# Shaping a minibinder against a Pasteurella NlpE-domain protein

The target is an NlpE C-terminal OB domain-containing protein from Pasteurella, and the sequence used here may be just one domain of it.

Target sequence: MKKTHLILPITIALSGCNIAQDNTAVQGLLTFGHEVSSFEPCGSEKGYWIVDPTDKLNNLYNEKVAKPSKPYTPVLAELVLKDLGKATEGFAEDYDSVVEAIEIKSVQSITGEISCRK

The site is built largely from loops, with contributions from strands and a helix. Facing it is a helical minibinder of 67 residues.

Starting binder sequence: PSLEEVIQSEEFKEMMRYLEEKGGTSIPKLFRQYQAGQLSEEQKERFLEILLGMMATTRKIKERKLQ

Folding the sequences together gives this model.
């Protein structure tokens, strides 16, 4: 057999993560940029690498961040997350965990009235 | 800031060392292409945007680690 059939999952080491696991939405700051995919829950000192295999989250981010001018600018998102565990290689390794967006409740531009509250 | 100012900054140099050690990003390759004169003016504008964003990202990572 000369074909390599790789499903290349992020290597997942289960560690005690504080992400809700019962479909409760988490509000936080969502940021996409070139090779950056970050989610920072409101009121938390944690930062997560975030993935969405459907690309819907990235598309919504681009709509709300005021295209075309400002990648890397955070938006406010309310997401249901699944904790995939800490990445063991690459840039994502420096985040507290990798999370998957399994449901998108909202994505909004940040304004004076719409922001993370401490 | 201009691309020339950014690439001469201490923060840029620190970020590049960090990304070289981590691997898995295209930033070092893009910088080598810039040094080789291979980027158009539009590509240089995009590259500056990428550098500013990545520098802000690595700054936040560093800040979280210090807490």
């Amino acid at each position: 057999m000369k074909k390599t059939h790789l499903i290349l999952p992020i290597t997942i080491a289960l560690s005690g993560c504080n992400i809700a696991q019962d479909n409760t939405a988490v509000q936080g700051l969502l940021t996409f940029g070139h090779e950056v995919s970050s989610f920072e829950p409101c009121g938390s000192e944690k930062g997560y690498w975030i993935v969405d295999p459907t690309d819907k989250l990235n598309n919504l981010y681009n709509e709300k961040v005021a295209k075309p001018s400002k990648p890397y600018t955070p938006v406010l998102a309310e997401l249901v997350l699944k904790d995939l565990g800490k990445a063991t290689e690459g840039f994502a390794e420096d985040y507290d965990s990798v999370v998957e967006a399994i449901e998108i409740k909202s994505v909004q531009s940040i304004t004076g009235e719409i922001s993370c509250r401490k | 800031p201009s691309l020339e100012e950014v690439i001469q900054s201490e923060e840029f140099k620190e970020m590049m060392r960090y990304l070289e050690e981590k691997g898995g990003t295209s930033i070092p390759k893009l910088f080598r292409q810039y040094q080789a004169g291979q980027l158009s003016e539009e590509q240089k504008e995009r590259f500056l945007e990428i550098l500013l964003g990545m520098m802000a990202t690595t700054r936040k990572i560093k800040e979280r680690k210090l807490q």

On the target side, the site mixes acidic residues (E35, E40, E93 and D94) with rings and nonpolar side chains (H34, V36, P71, Y72, F91 and Y95). The starting binder lays its fourth helix across this surface, with further contacts from its second and third helices. Every structure and binding effect described here is computed, and nothing has been measured.

Each variant makes one change to the incumbent, meaning the best design so far, and the change is carried forward only if it improves on that design.

## 1. I61R

Binder I61, in helix 4, rests against target F91, D94 and Y95. What happens when a positively charged arginine takes its place?

Result: Computed binding goes up sharply, and I61R becomes the incumbent. R61 keeps only the contact with D94. Elsewhere, binder L19 gains target E35 and F91, and binder K22 gains F91. Binder M54 and T57 both leave F91, and T57 also leaves target V36. A positive charge probably suits this acidic neighbourhood, though the rearranged packing may contribute too.

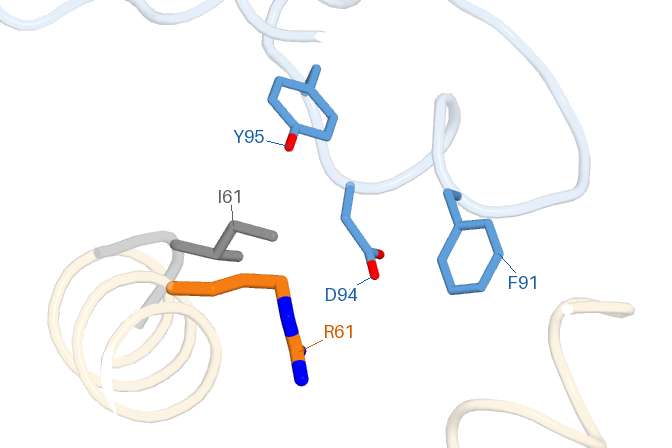
I61R beside target F91, D94 and Y95, with the old side chain in gray, the new one in orange and target residues in blue. These views use one predicted model apiece and draw its polar contacts as dashes; the text follows the consensus of the predictions, so the two can differ.

## 2. T57D

Binder T57, in helix 4, now has no consistent contact with the target. Does a negatively charged aspartate make a difference?

Result: Computed binding holds about level, so the incumbent stays. D57 grazes target V36 and Y95. Binder T25 gains a backbone hydrogen bond to target E35, while binder I50 and R61 meet target Y72 and Y95, respectively. These added contacts bring no clear benefit.

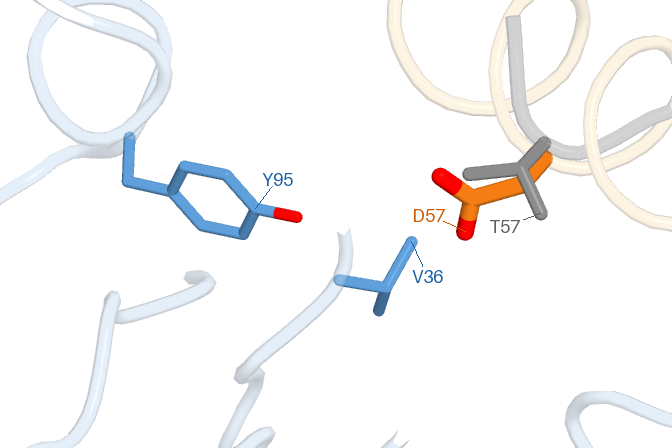
T57D with target V36 and Y95.

## 3. G53L

Binder G53, in helix 4, lies just within reach of target Y72. How does the design respond to a leucine here?

Result: Computed binding goes down steeply, and G53 stays. The variant cannot be placed reliably on the target. Glycine has no side chain, so it probably lets the helix approach Y72 more closely than leucine would allow.

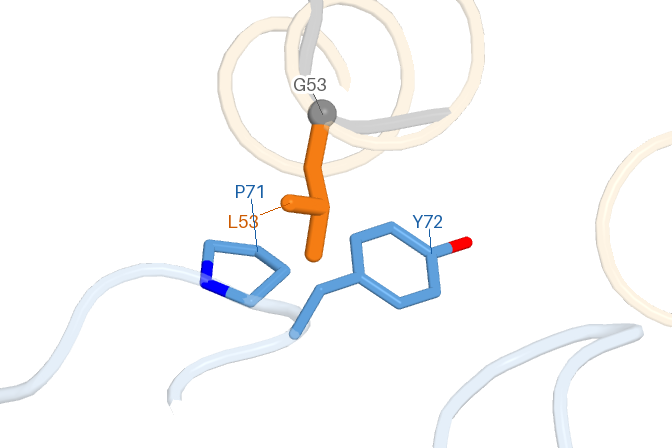
G53L laid onto the incumbent's pose, with target P71 and Y72.

## 4. L30Y

In helix 3, binder L30 brushes target H34. What does the larger, aromatic tyrosine do in its place?

Result: There is little change in computed binding, and the incumbent stands. Y30 finds no lasting partner on the target, which suggests that the light touch on H34 contributes little.

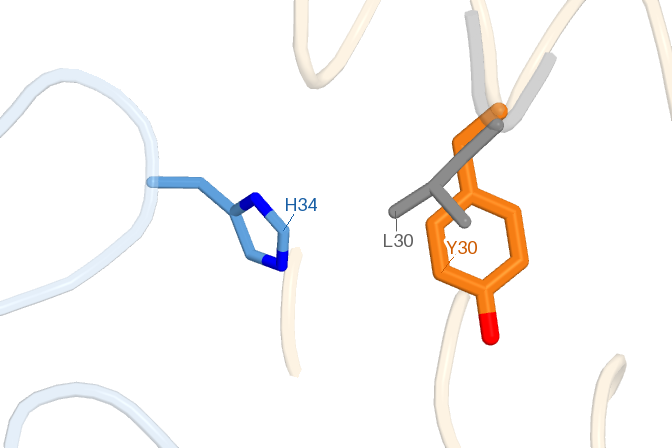
L30Y near target H34.

## 5. M54H

Binder M54, in helix 4, sits against target V36 and Y72. How does a polar histidine ring compare with the flexible methionine?

Result: Computed binding is about the same, so M54 remains. H54 keeps Y72 and trades V36 for target E35. Binder T57 picks up V36, and binder R61 and R64 reach target Y95 and E45, respectively. The gains may offset the loss.

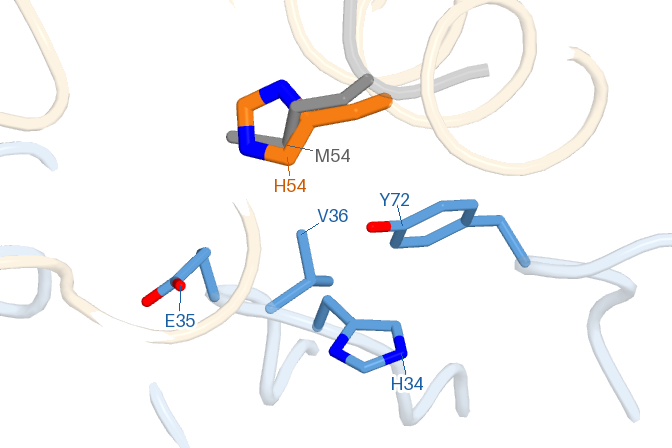
M54H among target H34, E35, V36 and Y72.

## 6. M54L

Leucine is nonpolar like methionine, but shorter and branched. What happens when it replaces binder M54 against target V36 and Y72?

Result: Computed binding goes down, and the change is dropped. L54 touches only Y72, although binder R61 gains target Y95. Methionine and histidine each reach from Y72 to either V36 or E35 on the target, so leucine may fall short because it does not bridge that gap.

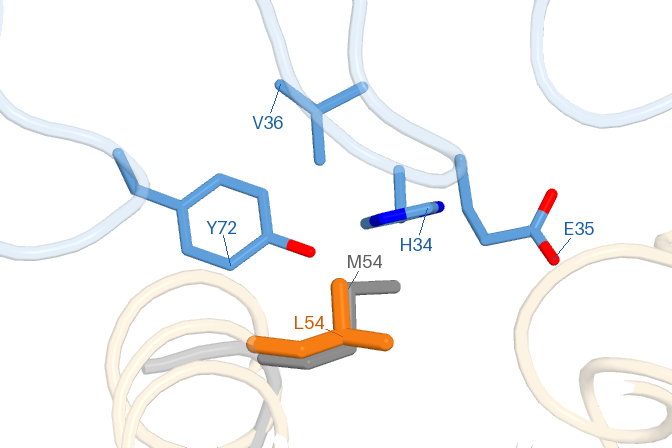
M54L among target H34, E35, V36 and Y72.

## 7. K22H

Binder K22, in helix 2, lies along target G90 and F91 and forms salt bridges with target E93 and D94. What is the effect of a histidine here?

Result: The change sends computed binding down, so K22 stays. H22 still touches G90 and F91, but the salt bridges disappear. Histidine is shorter and mostly uncharged at neutral pH, making the lost charge pairing the likely cause.

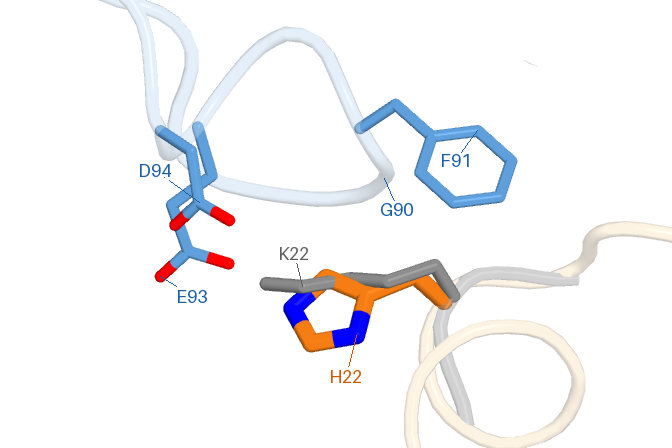
K22H with target G90, F91, E93 and D94.

## 8. I27N

Binder I27, in helix 3, nestles against target H34 and E35 and makes a backbone hydrogen bond to E35. How does a small, polar asparagine fare?

Result: Computed binding goes down a long way, and the incumbent is unchanged. No dependable bound arrangement emerges, so there are no new contacts to inspect. Losing isoleucine's nonpolar fit against H34 and E35 is a plausible reason.

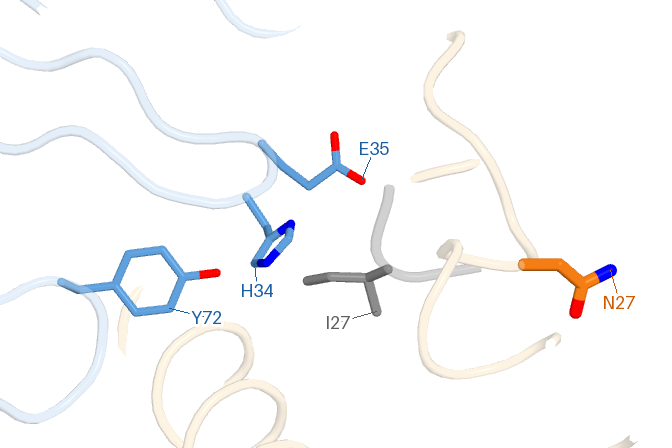
I27N laid onto the incumbent's pose, with target H34, E35 and Y72.

## 9. I27M

Methionine keeps binder position 27 nonpolar but removes the branch. What follows when it takes over from isoleucine beside target H34 and E35?

Result: Computed binding goes down sharply, and I27 is retained. M27 keeps the backbone hydrogen bond to E35 but loses the packing against both residues. Binder M54 moves onto H34 and E35, giving up target V36. Shape appears to matter here as well as nonpolar character.

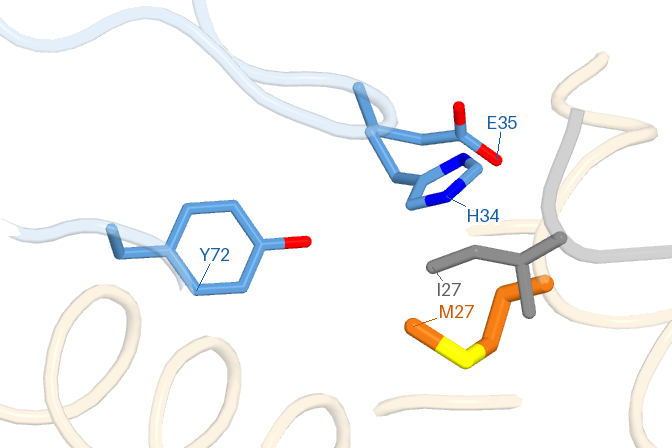
I27M with target H34, E35 and Y72.

## 10. E49R

Binder E49, in helix 4, leans on target P71. What does reversing its charge with arginine do?

Result: It drives computed binding far down, so E49 stays. The binder's position on the target becomes uncertain. Arginine may be too bulky beside P71 or be repelled by neighbouring target K70, but no contacts are available to confirm either idea.

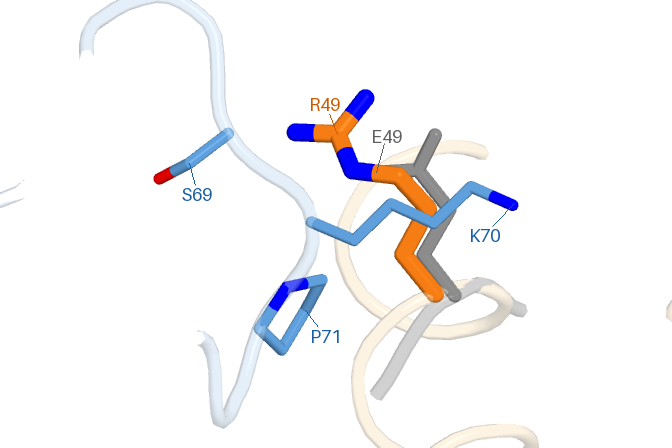
E49R laid onto the incumbent's pose, with target S69, K70 and P71.

## 11. L19N

Binder L19, in helix 2, touches both target E35 and F91. How does asparagine, similar in size but polar, compare?

Result: Computed binding goes down heavily, and L19 is kept. N19 holds on to F91 but loses E35, which gains a backbone hydrogen bond from binder T25. Leucine probably fills the space between these target residues better, and partly burying a polar amide can be costly.

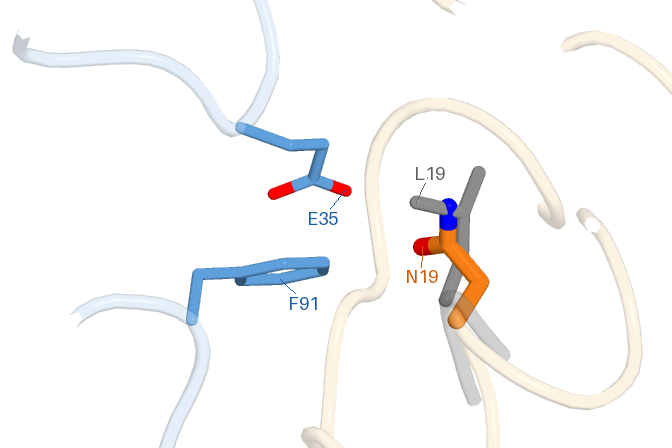
L19N with target E35 and F91.

## 12. R61D

Binder R61 lies against target D94. What happens with a short, negatively charged aspartate there?

Result: Computed binding goes down by a wide margin, and R61 remains. The variant has no trustworthy placement on the target. Repulsion from D94 is a likely cause, and it fits the order at this position: positive arginine ranks above both neutral isoleucine and negative aspartate.

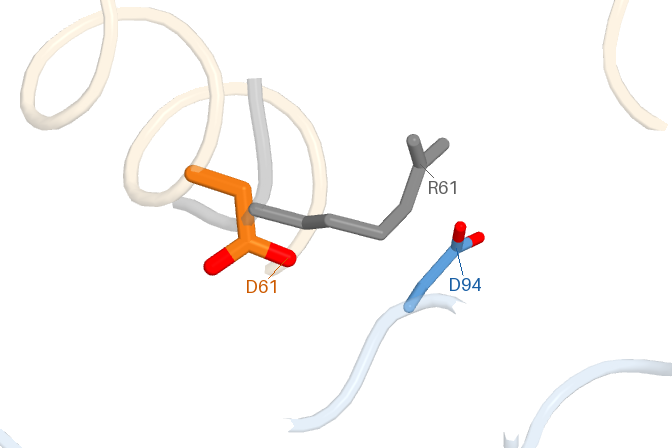
R61D laid onto the incumbent's pose, with target D94.

## 13. I27V

Valine shares isoleucine's branching but is one carbon smaller. How does it do at binder position 27, where isoleucine meets target H34 and E35?

Result: Down goes computed binding, and steeply, so I27 stays. V27 retains the H34 contact and the backbone hydrogen bond, but no longer presses against E35. The extra carbon seems necessary to cover both residues.

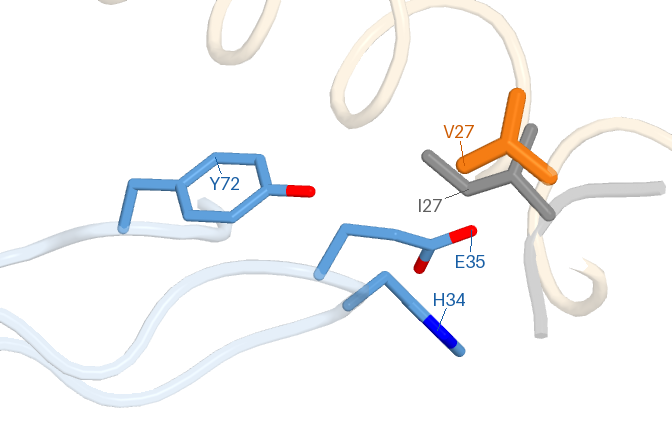
I27V with target H34, E35 and Y72.

## 14. I27K

Binder I27 touches target H34 and the acidic E35. What comes of putting a positively charged lysine there?

Result: Computed binding goes far down, leaving the incumbent in place. No convincing complex is predicted. Any attraction to E35 apparently cannot replace the close fit of isoleucine.

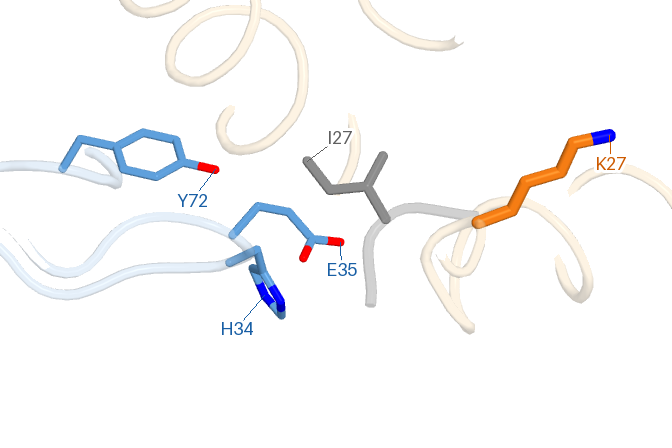
I27K laid onto the incumbent's pose, with target H34, E35 and Y72.

## 15. L30M

Binder L30 makes only glancing contact with target H34. Does a longer, more flexible methionine alter the picture?

Result: Computed binding hardly moves, and L30 stays. M30 does settle more fully against H34. Since tyrosine loses that contact with equally little effect, this position appears to be peripheral.

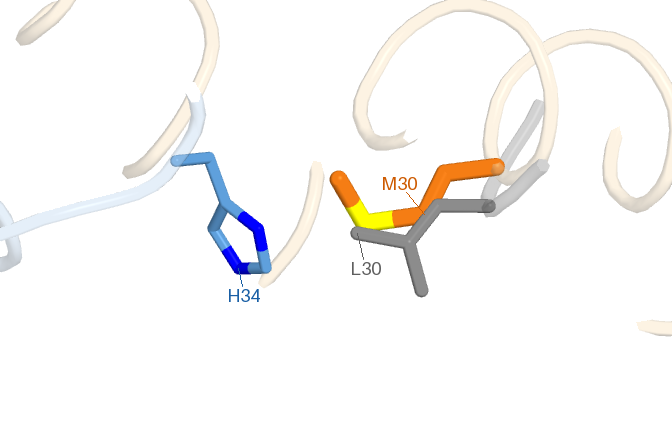
L30M near target H34.

## 16. G24F

Binder G24, in the loop between helices 2 and 3, skims target E35 and F91. What does adding a phenylalanine ring do?

Result: This change takes computed binding down sharply and is discarded. The prediction gives no reliable docking position. The ring may crowd the target, or the loop may need a backbone shape that glycine adopts more easily.

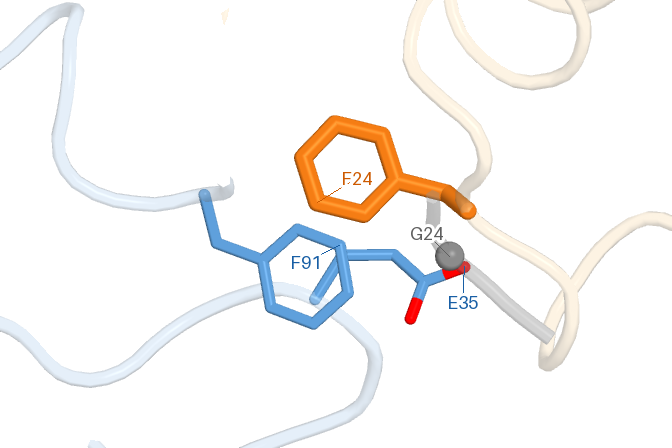
G24F laid onto the incumbent's pose, with target E35 and F91.

## 17. I50M

Binder I50, in helix 4, fits against target H34 and P71. How does the longer, unbranched methionine behave here?

Result: Computed binding goes down a great deal, so I50 is retained. M50 keeps both contacts and adds target Y72, but the binder shifts and its I27 loses target H34. The longer side chain probably gains its contact at the expense of the surrounding fit.

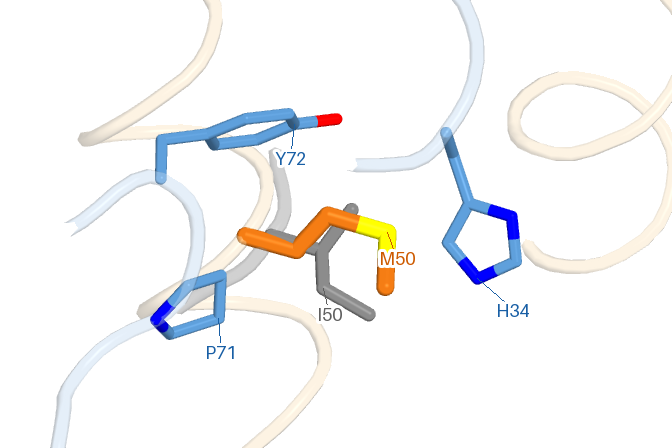
I50M with target H34, P71 and Y72.

## 18. T58I

Binder T58, in helix 4, has no persistent target contact in the incumbent. What happens when it becomes a nonpolar isoleucine?

Result: Computed binding goes up, and this variant becomes the incumbent. I58 makes no regular contact with the target either, but binder M54, R61 and R64 gain contacts with target E35, Y95 and E45, respectively. The effect is probably indirect, perhaps through a steadier helix 4. Similar contacts appear with M54H without a benefit, so they do not fully explain the gain.

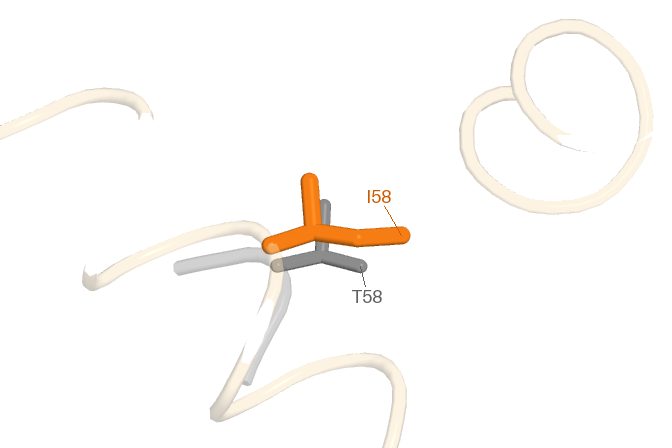
T58I, with no target residue close enough to be drawn.

## The final design

The best design overall is I61R+T58I. Its computed binding is far above that of the starting binder, and its interface is predicted with confidence.

Final binder sequence: PSLEEVIQSEEFKEMMRYLEEKGGTSIPKLFRQYQAGQLSEEQKERFLEILLGMMATIRKRKERKLQ

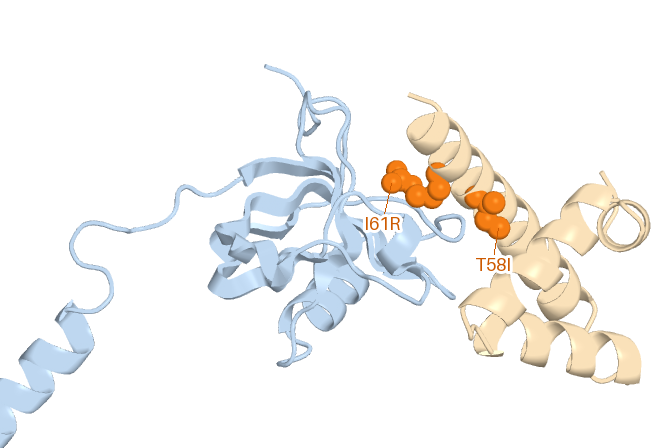
The whole final complex, with the target in pale blue, the binder in pale orange and the side chains changed by I61R+T58I as orange spheres.

## What this target wants from a binder

The predictions favor long, positively charged side chains facing target E40, E93 and D94. In the final design, binder K22 forms salt bridges with E93 and D94, binder K65 with D94, and binder K60 and R61 with E40. The variants support lysine at binder position 22 and arginine at 61, while 60 and 65 are untested.

Around target H34, E35, P71 and F91, the predictions favor closely fitting nonpolar side chains: binder L19, I27 and I50. Position 27 accepts none of the replacements tried, not even valine. Binder position 54 seems to need a side chain that spans from target Y72 to V36 or E35, as methionine and histidine do. Binder Y18 and S26 add hydrogen bonds to target D94 and H34, respectively, though no variant tests them. Isoleucine is preferred to threonine at binder position 58, and positions 30 and 57 tolerate the changes tried.

The changes to avoid, on these predictions, are bulk at binder G24 or G53, charge reversal at binder E49 or R61, and swaps that disturb the fitted nonpolar residues. An added contact is not enough to raise computed binding, especially when it displaces one already there.